# Substitutions in a nanobody modelled against a short-chain dehydrogenase/reductase

The target was a short-chain dehydrogenase/reductase (SDR) from Halobacteria.

Target sequence: MDLDNRTAVVTGAATGIGRAIALELAEKGANVVVGDVTEEPTLEWEGDQTTVERVRAVGPEARFVETDVSDSDDATVLVDSAASEFGGVDILVNNAGVTTDGAVDETSLEEWRRVQSVNVDGIYHCSRAAAPHLRENDSGRIINIASQRGLLGGATDRKAAYCASKGAAVQLSRQMAVDYGPDSITVNAICPGPVESNMTDLAEEETFIRDNIVTPYIGRPEDIGHVAAFLASDEARYITGHALVVDGGYLVT

Starting nanobody, numbered sequentially rather than by an antibody scheme: EVQLQASGGGLVQAGGSLRLSCAASGSSIRGFEMAWYRQSPGKERELVAKSFVGVTTYADSVKGRFTISNDAAKNTVDLQMNSLKPEDTAVYYCNAVTAWDAGGFDSDVDVWGQGTQVTVSS

In silico complex, binder last:
């Protein structure tokens, strides 16, 4: 899966899943523009090396652009900077997102609005800015990072605003695939299941895996990165409008 | 890796003001939901104020009197406490929880600072 000389914009890419996507696209040869509110990673195993530093270490070019994706001007600057610096945009990964806890009646209107503004409007803002650039080539790619919570509710916690936003991401991906298909742009959602983070209680993690996941291990950000790189590749040219679940079997049981 | 240091507590007369400060090290506060909690003797720790990605939330008992604010340049989150009442006497704790969705397995950074005592005399 060769992405040589392609330019990718990845939002929420300072840390976690977005960082892993950026690194995997770079391993395949893409230049990467990292959009995030901070350049600093937040997961313990990531240390203090930035995503830009890590991308450059494997060969391609990289740039960080401070971006709040809920701000239309920030999204435009992010995408236009990538196009200007690297001569176009071939791949857009909408990964920036926030999570919050609460049932509908436990979530303030302001918190509700903020979740939608990042998780839904962020996709809108970045995709709107990227569309003219993606149309300038024959292999444009939009990959929206949704969640298994975009497909089903959770039995063990309350995340109403988050679930609503990820459901919107899934259905928006389908409509964008229809709208942009004639431009040879594919649009897909990835729906991650449980992925490793800064959990410190190994016994709690082992119990969660045993009780909820079919594989004998929790997912890693790299598991999502590999899938994103495939969806960005020429080999995936006939996959569009798809919501691809990557969850260790979480949703089939 | 993120570590929190709360300061600014002390003794103050009813009606007075204090400013608590929570200094973060090891990571930028921009990646976190920052909060202040308090615990009175014999009671459970309760939320006082939080800042969630630009949205502030306050306990009903402190609305209009307390203000939470972030300073990314200093990497601090402050709690300005005005019109203090004896009922506000408590140990105050700052808390950081991952706000940005880095993975699907809940917010997993949940870090607490050491408490700072606030005592409001009548």
């Amino acid at each position: 899966m060769d992405l040589d000389n392609r330019t990718a914009v990845v939002t929420g890419a300072a840390t976690g899943i977005g960082r892993a996507i950026a690194l995997e696209l770079a391993e395949k040869g893409a230049n990467v523009v990292v959009g995030d509110v901070t350049e600093e990673p937040t997961l313990e195993w990531e240390g203090d090396q930035t995503t830009v530093e890590r991308v450059r270490a494997v060969g391609p070019e990289a740039r960080f652009v401070e971006t709040d994706v809920s701000d239309s001007d920030d999204a435009t600057v992010l995408v236009d900077s990538a196009a200007s610096e690297f001569g176009g945009v071939d791949i857009l990964v909408n990964n920036a997102g926030v999570t919050t806890d609460g049932a509908v009646d436990e979530t303030s209107l302001e918190e509700w609005r903020r979740v939608q503004s990042v998780n839904v409007d962020g996709i809108y803002h970045c995709s709107r800015a990227a569309a003219p650039h993606l149309r300038e080539n024959d292999s444009g790619r939009i990959i929206n990072i949704a969640s298994q919570r975009g497909l089903l509710g959770g039995a063990t916690d309350r995340k109403a605003a988050y679930c609503a936003s990820k459901g919107a991401a899934v259905q928006l991906s389908r409509q964008m695939a229809v709208d942009y298909g004639p431009d040879s742009i594919t649009v897909n959602a990835i729906c991650p299941g449980p992925v490793e983070s800064n959990m410190t209680d190994l016994a709690e993690e082992e119990t969660f895996i045993r009780d909820n996941i079919v594989t004998p291990y929790i997912g890693r950000p790299e598991d999502i990165g590999h899938v994103a790189a495939f969806l960005a590749s020429d080999e995936a040219r006939y996959i569009t409008g798809h919501a691809l679940v990557v969850d260790g079997g979480y949703l089939v049981t | 890796e993120v570590q929190l240091q709360a300061s600014g507590g002390g003794l103050v007369q009813a009606g007075g003001s204090l400013r608590l400060s929570c200094a973060a090290s090891g990571s930028s506060i921009r990646g976190f939901e920052m909060a202040w909690y308090r615990q009175s003797p014999g009671k459970e720790r309760e939320l006082v104020a939080k800042s969630f990605v630009g949205v502030t939330t306050y306990a009903d008992s402190v609305k209009g009197r307390f203000t939470i604010s972030n300073d990314a340049a200093k990497n601090t989150v402050d709690l300005q406490m005005n019109s203090l009442k004896p009922e506000d006497t408590a140990v105050y704790y700052c808390n950081a929880v991952t706000a940005w969705d880095a993975g699907g397995f809940d917010s997993d950074v949940d870090v607490w600072g050491q408490g700072t005592q606030v005592t409001v005399s009548s």

All structures and effects on binding were computed, not measured, and may be mistaken.

## The binding loops and the target's D36 region

The first variant was S28Y+V53L. In the binder's CDR1, S28 had no steady contact, while V53 in CDR2 lay against target V98 and R114 and hydrogen-bonded to R114 through its backbone. The variant was predicted to associate far less readily than the starting design, which remained the reference. No reliable complex emerged, so neither substitution could be singled out.

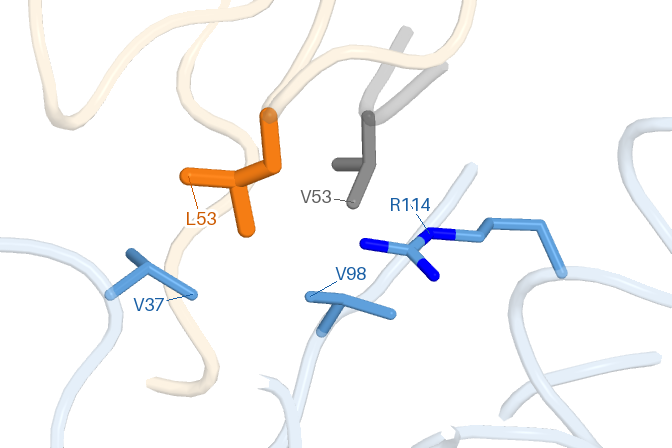
V53L beside target V37, V98 and R114, with the old side chain gray, the new one orange and target residues blue. Only one of the repeated predictions is pictured each time, with dashes for its possible hydrogen bonds; some don't hold up in repeat predictions, and the text doesn't count them.

W100R replaced a CDR3 tryptophan that rested on target V37, G97 and V98. It was a predicted gain for binding, and the variant became the reference. The arginine lay along target T15 and formed a salt bridge with D36. A long, positively charged side chain probably suited this site because it could pair with the carboxylate, as tryptophan could not.

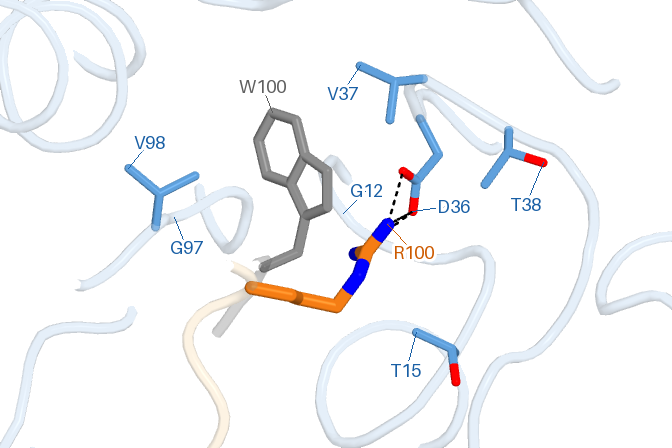
W100R with target T15, D36, V37, G97 and V98.

S107L+V109A altered the later part of CDR3, where S107 grazed target S197 and V109 rested on N198. Versus the reference, this variant was predicted to be the stronger binder, and both substitutions were carried forward. L107 met target M199, F208 and I218, while A109 touched T200. Covering that hydrophobic patch with leucine was a plausible benefit, although the two changes were not tested separately.

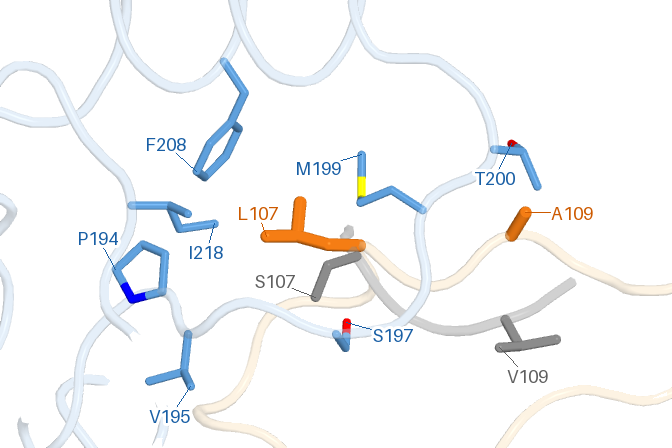
S107L+V109A with target S197, M199, T200, F208 and I218.

In V53L+F105Y+D106E, binder V53 had contacted target R114, F105 had nestled among Q148, R149, G193, P194, F208 and Y250, and D106 had paired with K159. The combination made the nanobody a poorer predicted binder and was dropped. L53 preserved the R114 contacts and Y105 hydrogen-bonded to target S147, but E106 lost the salt bridge and sat near the like-charged target D157. Backbone bonds from binder G103 and G104 also switched to target V195, suggesting that the loop had settled less favorably.

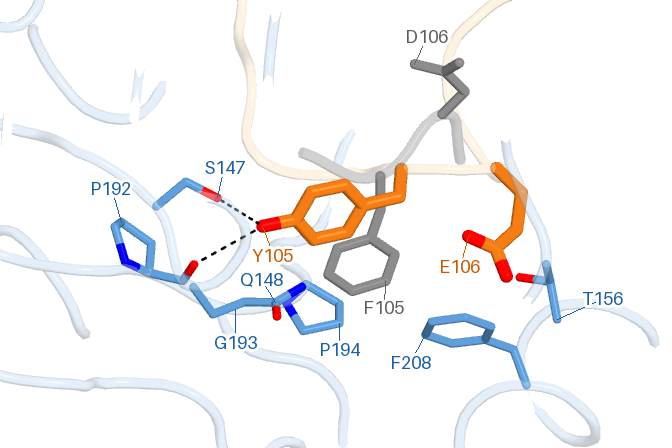
F105Y+D106E with target S147, Q148, T156, P194 and F208.

## The CDR2 edge and the flanks of CDR3

T57I changed a CDR2 threonine that only brushed target E111. The variant was expected to associate less readily than the reference and was not kept. Isoleucine pressed against E111, while binder R30 lost its bonds to target V37 and E66. A nonpolar group may have been a poor neighbor for the carboxylate, though this did not explain the distant losses.

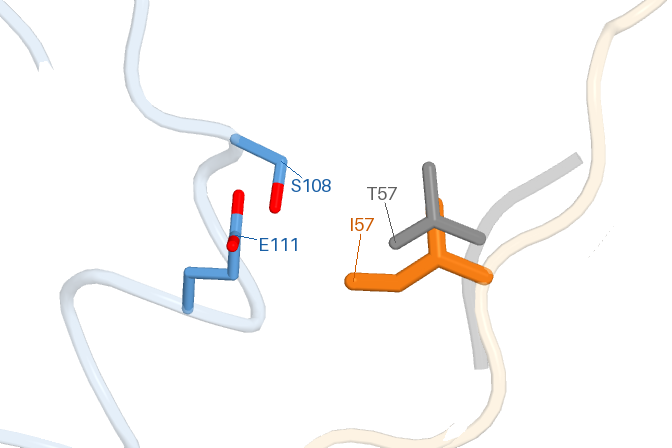
T57I with target S108 and E111.

V55I+R100W+L107V involved binder V55, which lay on target E110, E111 and R114; R100, which engaged T15 and D36; and L107, which covered M199, F208 and I218. It was computed to be a large loss for binding, and the reference stood. No dependable pose was found. Reversing the favorable W100R substitution probably contributed, but the other two shares were unknown.

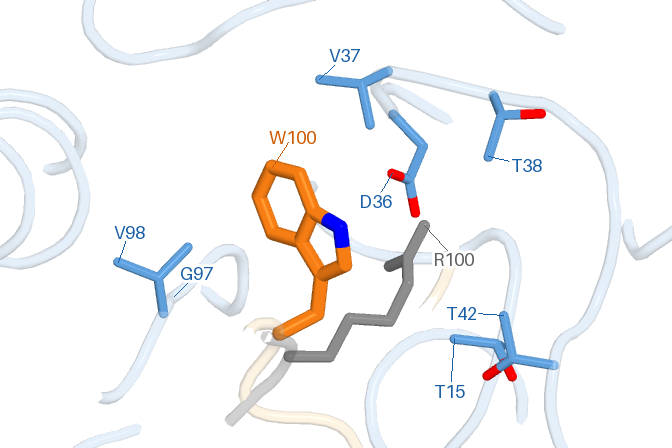
R100W with target T15, D36, V37, G97 and V98.

D108T replaced a CDR3 aspartate that hydrogen-bonded to target S197 and the backbone of N198. The variant was predicted to be about as good a binder as the reference, which was retained. Threonine kept only the S197 bond, and binder D106 lost its salt bridge to target K159. Neither lost interaction appeared to be essential.

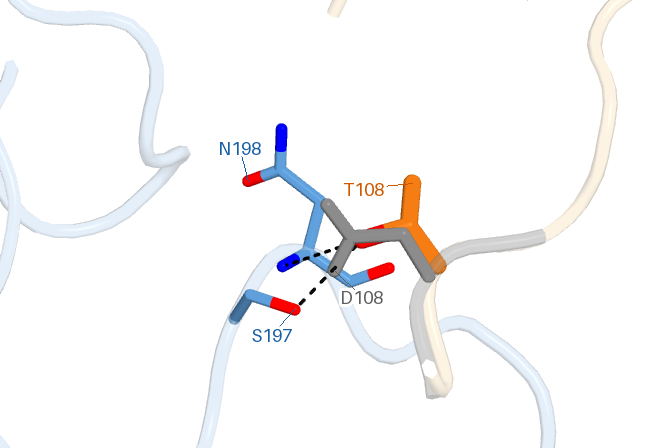
D108T with target S197 and N198.

D108G removed the same side chain from beside target S197 and N198 altogether. This left the nanobody a roughly equivalent predicted binder, and D108 was kept. Glycine made no lasting contact. The aspartate's hydrogen bonds therefore seemed to add little, perhaps because water could satisfy the same groups.

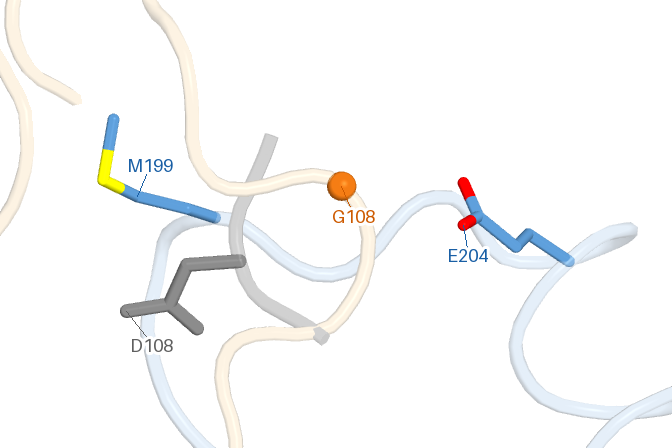
D108G with target M199 and E204, the old binder superimposed on the new pose.

## The middle of CDR3

G103A+G104T+F105Y changed two binder glycines, whose backbones bonded to target S147 and Y162 respectively, and the phenylalanine lying by Q148, R149 and P194. The variant was predicted to associate about as readily as the reference and was not adopted. A103 formed a backbone bond with target V195, T104 made only glancing contact, and Y105 hydrogen-bonded to S147 and the P192 backbone. These new bonds may simply have offset those lost, including binder D106's salt bridge.

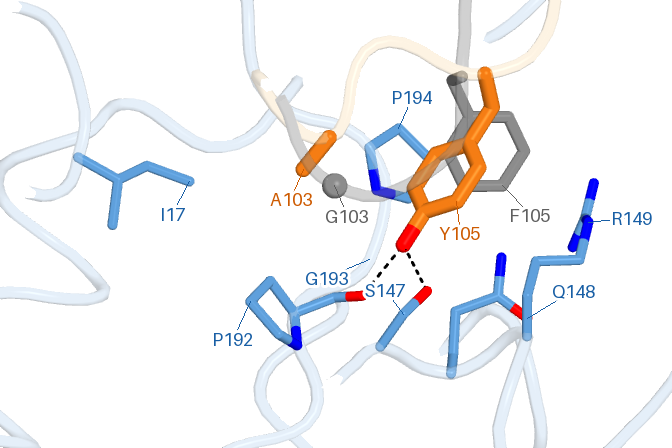
G103A+F105Y with target S147, Q148, R149, P192 and P194.

D101L replaced a binder aspartate that lay against target G97 and V98, bonded to the G97 backbone and to Y162, and formed a salt bridge with K166. It was a predicted loss for binding and was discarded. Leucine filled the site and kept the backbone bond, but could form neither side-chain bond. Target Y162 and K166 were probably left without a suitable polar partner.

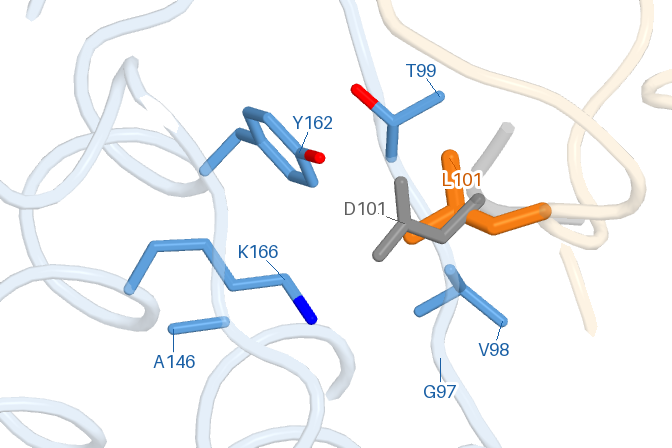
D101L with target G97, V98, T99, Y162 and K166.

In R100N+D108E, the binder's arginine had engaged target T15 and D36, and its aspartate S197 and N198. The variant was predicted to be the weaker binder, so the reference was unchanged. N100 made only faint contacts and no salt bridge, while E108 approached the target's own D101, a like charge. Because position 108 had tolerated other changes, losing arginine was the likelier cause, though repulsion could have added to it.

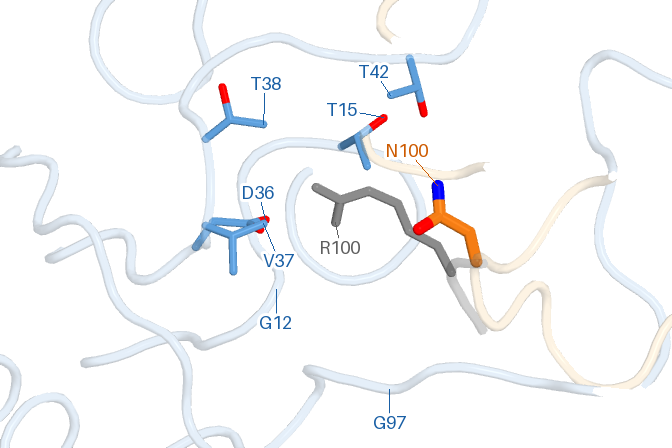
R100N with target G12, T15, D36, T42 and G97.

D101E+G104S lengthened the binder acid that held target Y162 and K166 and replaced the glycine whose backbone also bonded to Y162. The pair made the nanobody a poorer binder in the prediction and was set aside. E101 retained the aspartate's polar bonds, but S104 bonded to target V195 and S197 instead, and binder G103 and D106 lost their bonds to S147 and K159. Preserving the charge was apparently insufficient, and either substitution could have displaced the loop.

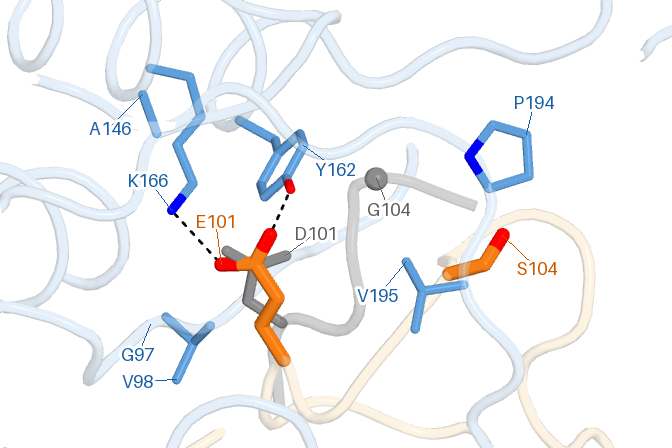
D101E+G104S with target G97, Y162, K166, P194 and V195.

## The CDR2 face, CDR1 and the target's M199 loop

F52D+V53I+D108E included binder F52, whose ring rested on target V98, T99, T100, R114 and V115. Binder V53 had contacted target R114, and D108 had bonded to S197 and N198. The variant was predicted to associate much less readily than the reference and was rejected. It gave no credible pose. Exchanging a well-surrounded aromatic ring for a small acid was a likely cause, but was not tested alone.

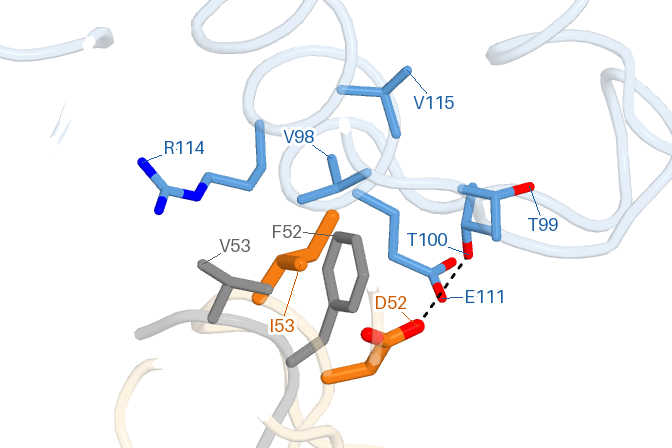
F52D+V53I with target V98, T99, T100, R114 and V115.

G31F+F105Y+A109I changed a CDR1 glycine with no steady contact, the phenylalanine beside target Q148, R149 and P194, and the alanine touching target T200. It was a computed gain for binding, and the variant became the reference. F31 spread over target T15, T38, T42 and M199, and Y105 again bonded to S147 and the P192 backbone. I109 lay against target M199 and T200 and formed a backbone bond with M199. Burying more surface around M199 plausibly helped, but no substitution could claim the credit, and Y105 had also appeared in variants predicted to be no better or worse.

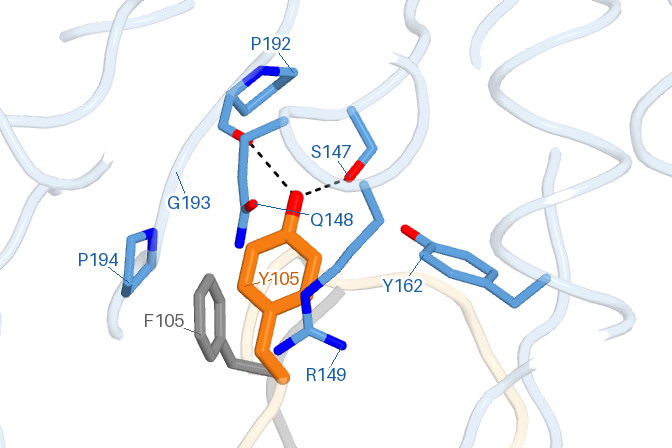
F105Y with target S147, Q148, R149, P192, G193 and P194.

G103A added a methyl group to a binder glycine that now shared a backbone bond with target V195. Versus the new reference, the variant was predicted to be the weaker binder, and glycine stayed. Alanine touched V195 without that bond, and binder D106 and D108 lost their bonds to target T156 and K159. Since A103 had bonded to V195 in an earlier variant, the penalty probably depended on the surrounding loop.

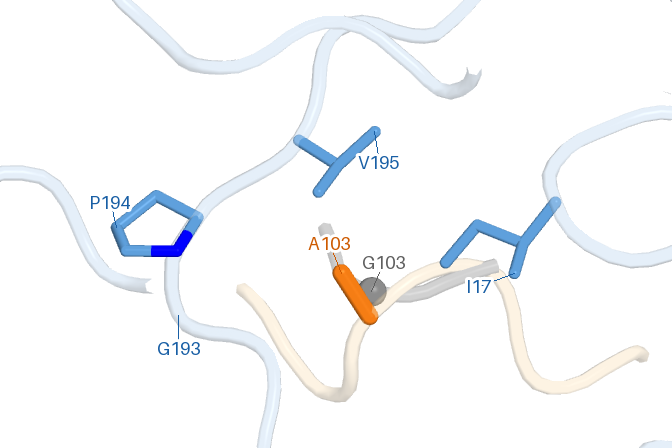
G103A with target I17, G193, P194 and V195.

F31L+D101N+I109W altered binder F31, which covered target T15, T38, T42 and M199; D101, which held Y162 and K166; and I109, which lay on M199 and T200. It made the nanobody a far poorer predicted binder and was not kept. L31 reached only target T38 and T42, uncharged N101 lost the hydrogen bonds and salt bridge, and W109 moved to S197 and N198. Weakening all three sites together probably explained the size of the loss.

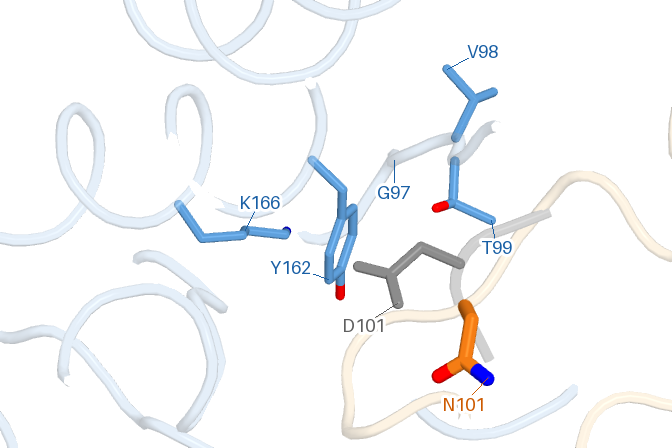
D101N with target G97, V98, T99, Y162 and K166.

## What the target wants from a binder

The best design carried G31F+W100R+F105Y+S107L+V109I relative to the start. It was predicted to bind far better, although its modelled interface was only moderately certain.

Final sequence: EVQLQASGGGLVQAGGSLRLSCAASGSSIRFFEMAWYRQSPGKERELVAKSFVGVTTYADSVKGRFTISNDAAKNTVDLQMNSLKPEDTAVYYCNAVTARDAGGYDLDIDVWGQGTQVTVSS

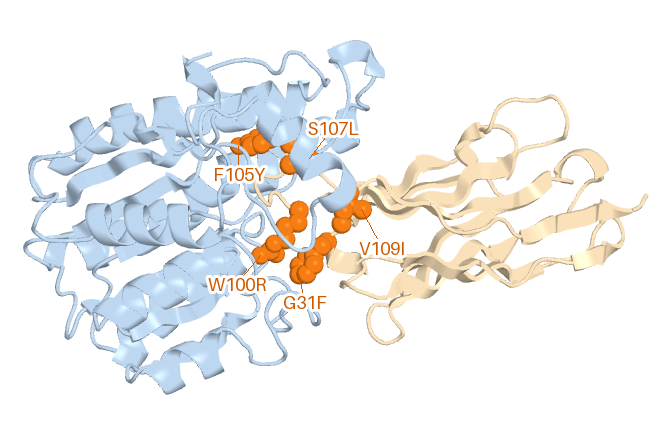
The final complex, with the target pale blue, the binder pale orange and side chains differing from the start as orange spheres.

The predictions favored adjacent, opposite charges in CDR3: binder R100 for target D36, and binder D101 for target Y162 and K166. These were the best-supported preferences, each tested by a single substitution.

On evidence from combined substitutions, they also favored an aromatic residue at binder position 52 against target V98 and R114, another at 31 near T15 and M199, leucine at 107 by F208, and isoleucine at 109 along M199 and T200. An aromatic ring at binder position 105 fitted beside target Q148, R149 and P194, with no isolated advantage for tyrosine. Binder position 108 tolerated threonine or glycine in the background tested.

The predictions argued against removing either charge at binder positions 100 and 101, placing isoleucine at 57 beside target E111, or enlarging G103 in the final loop.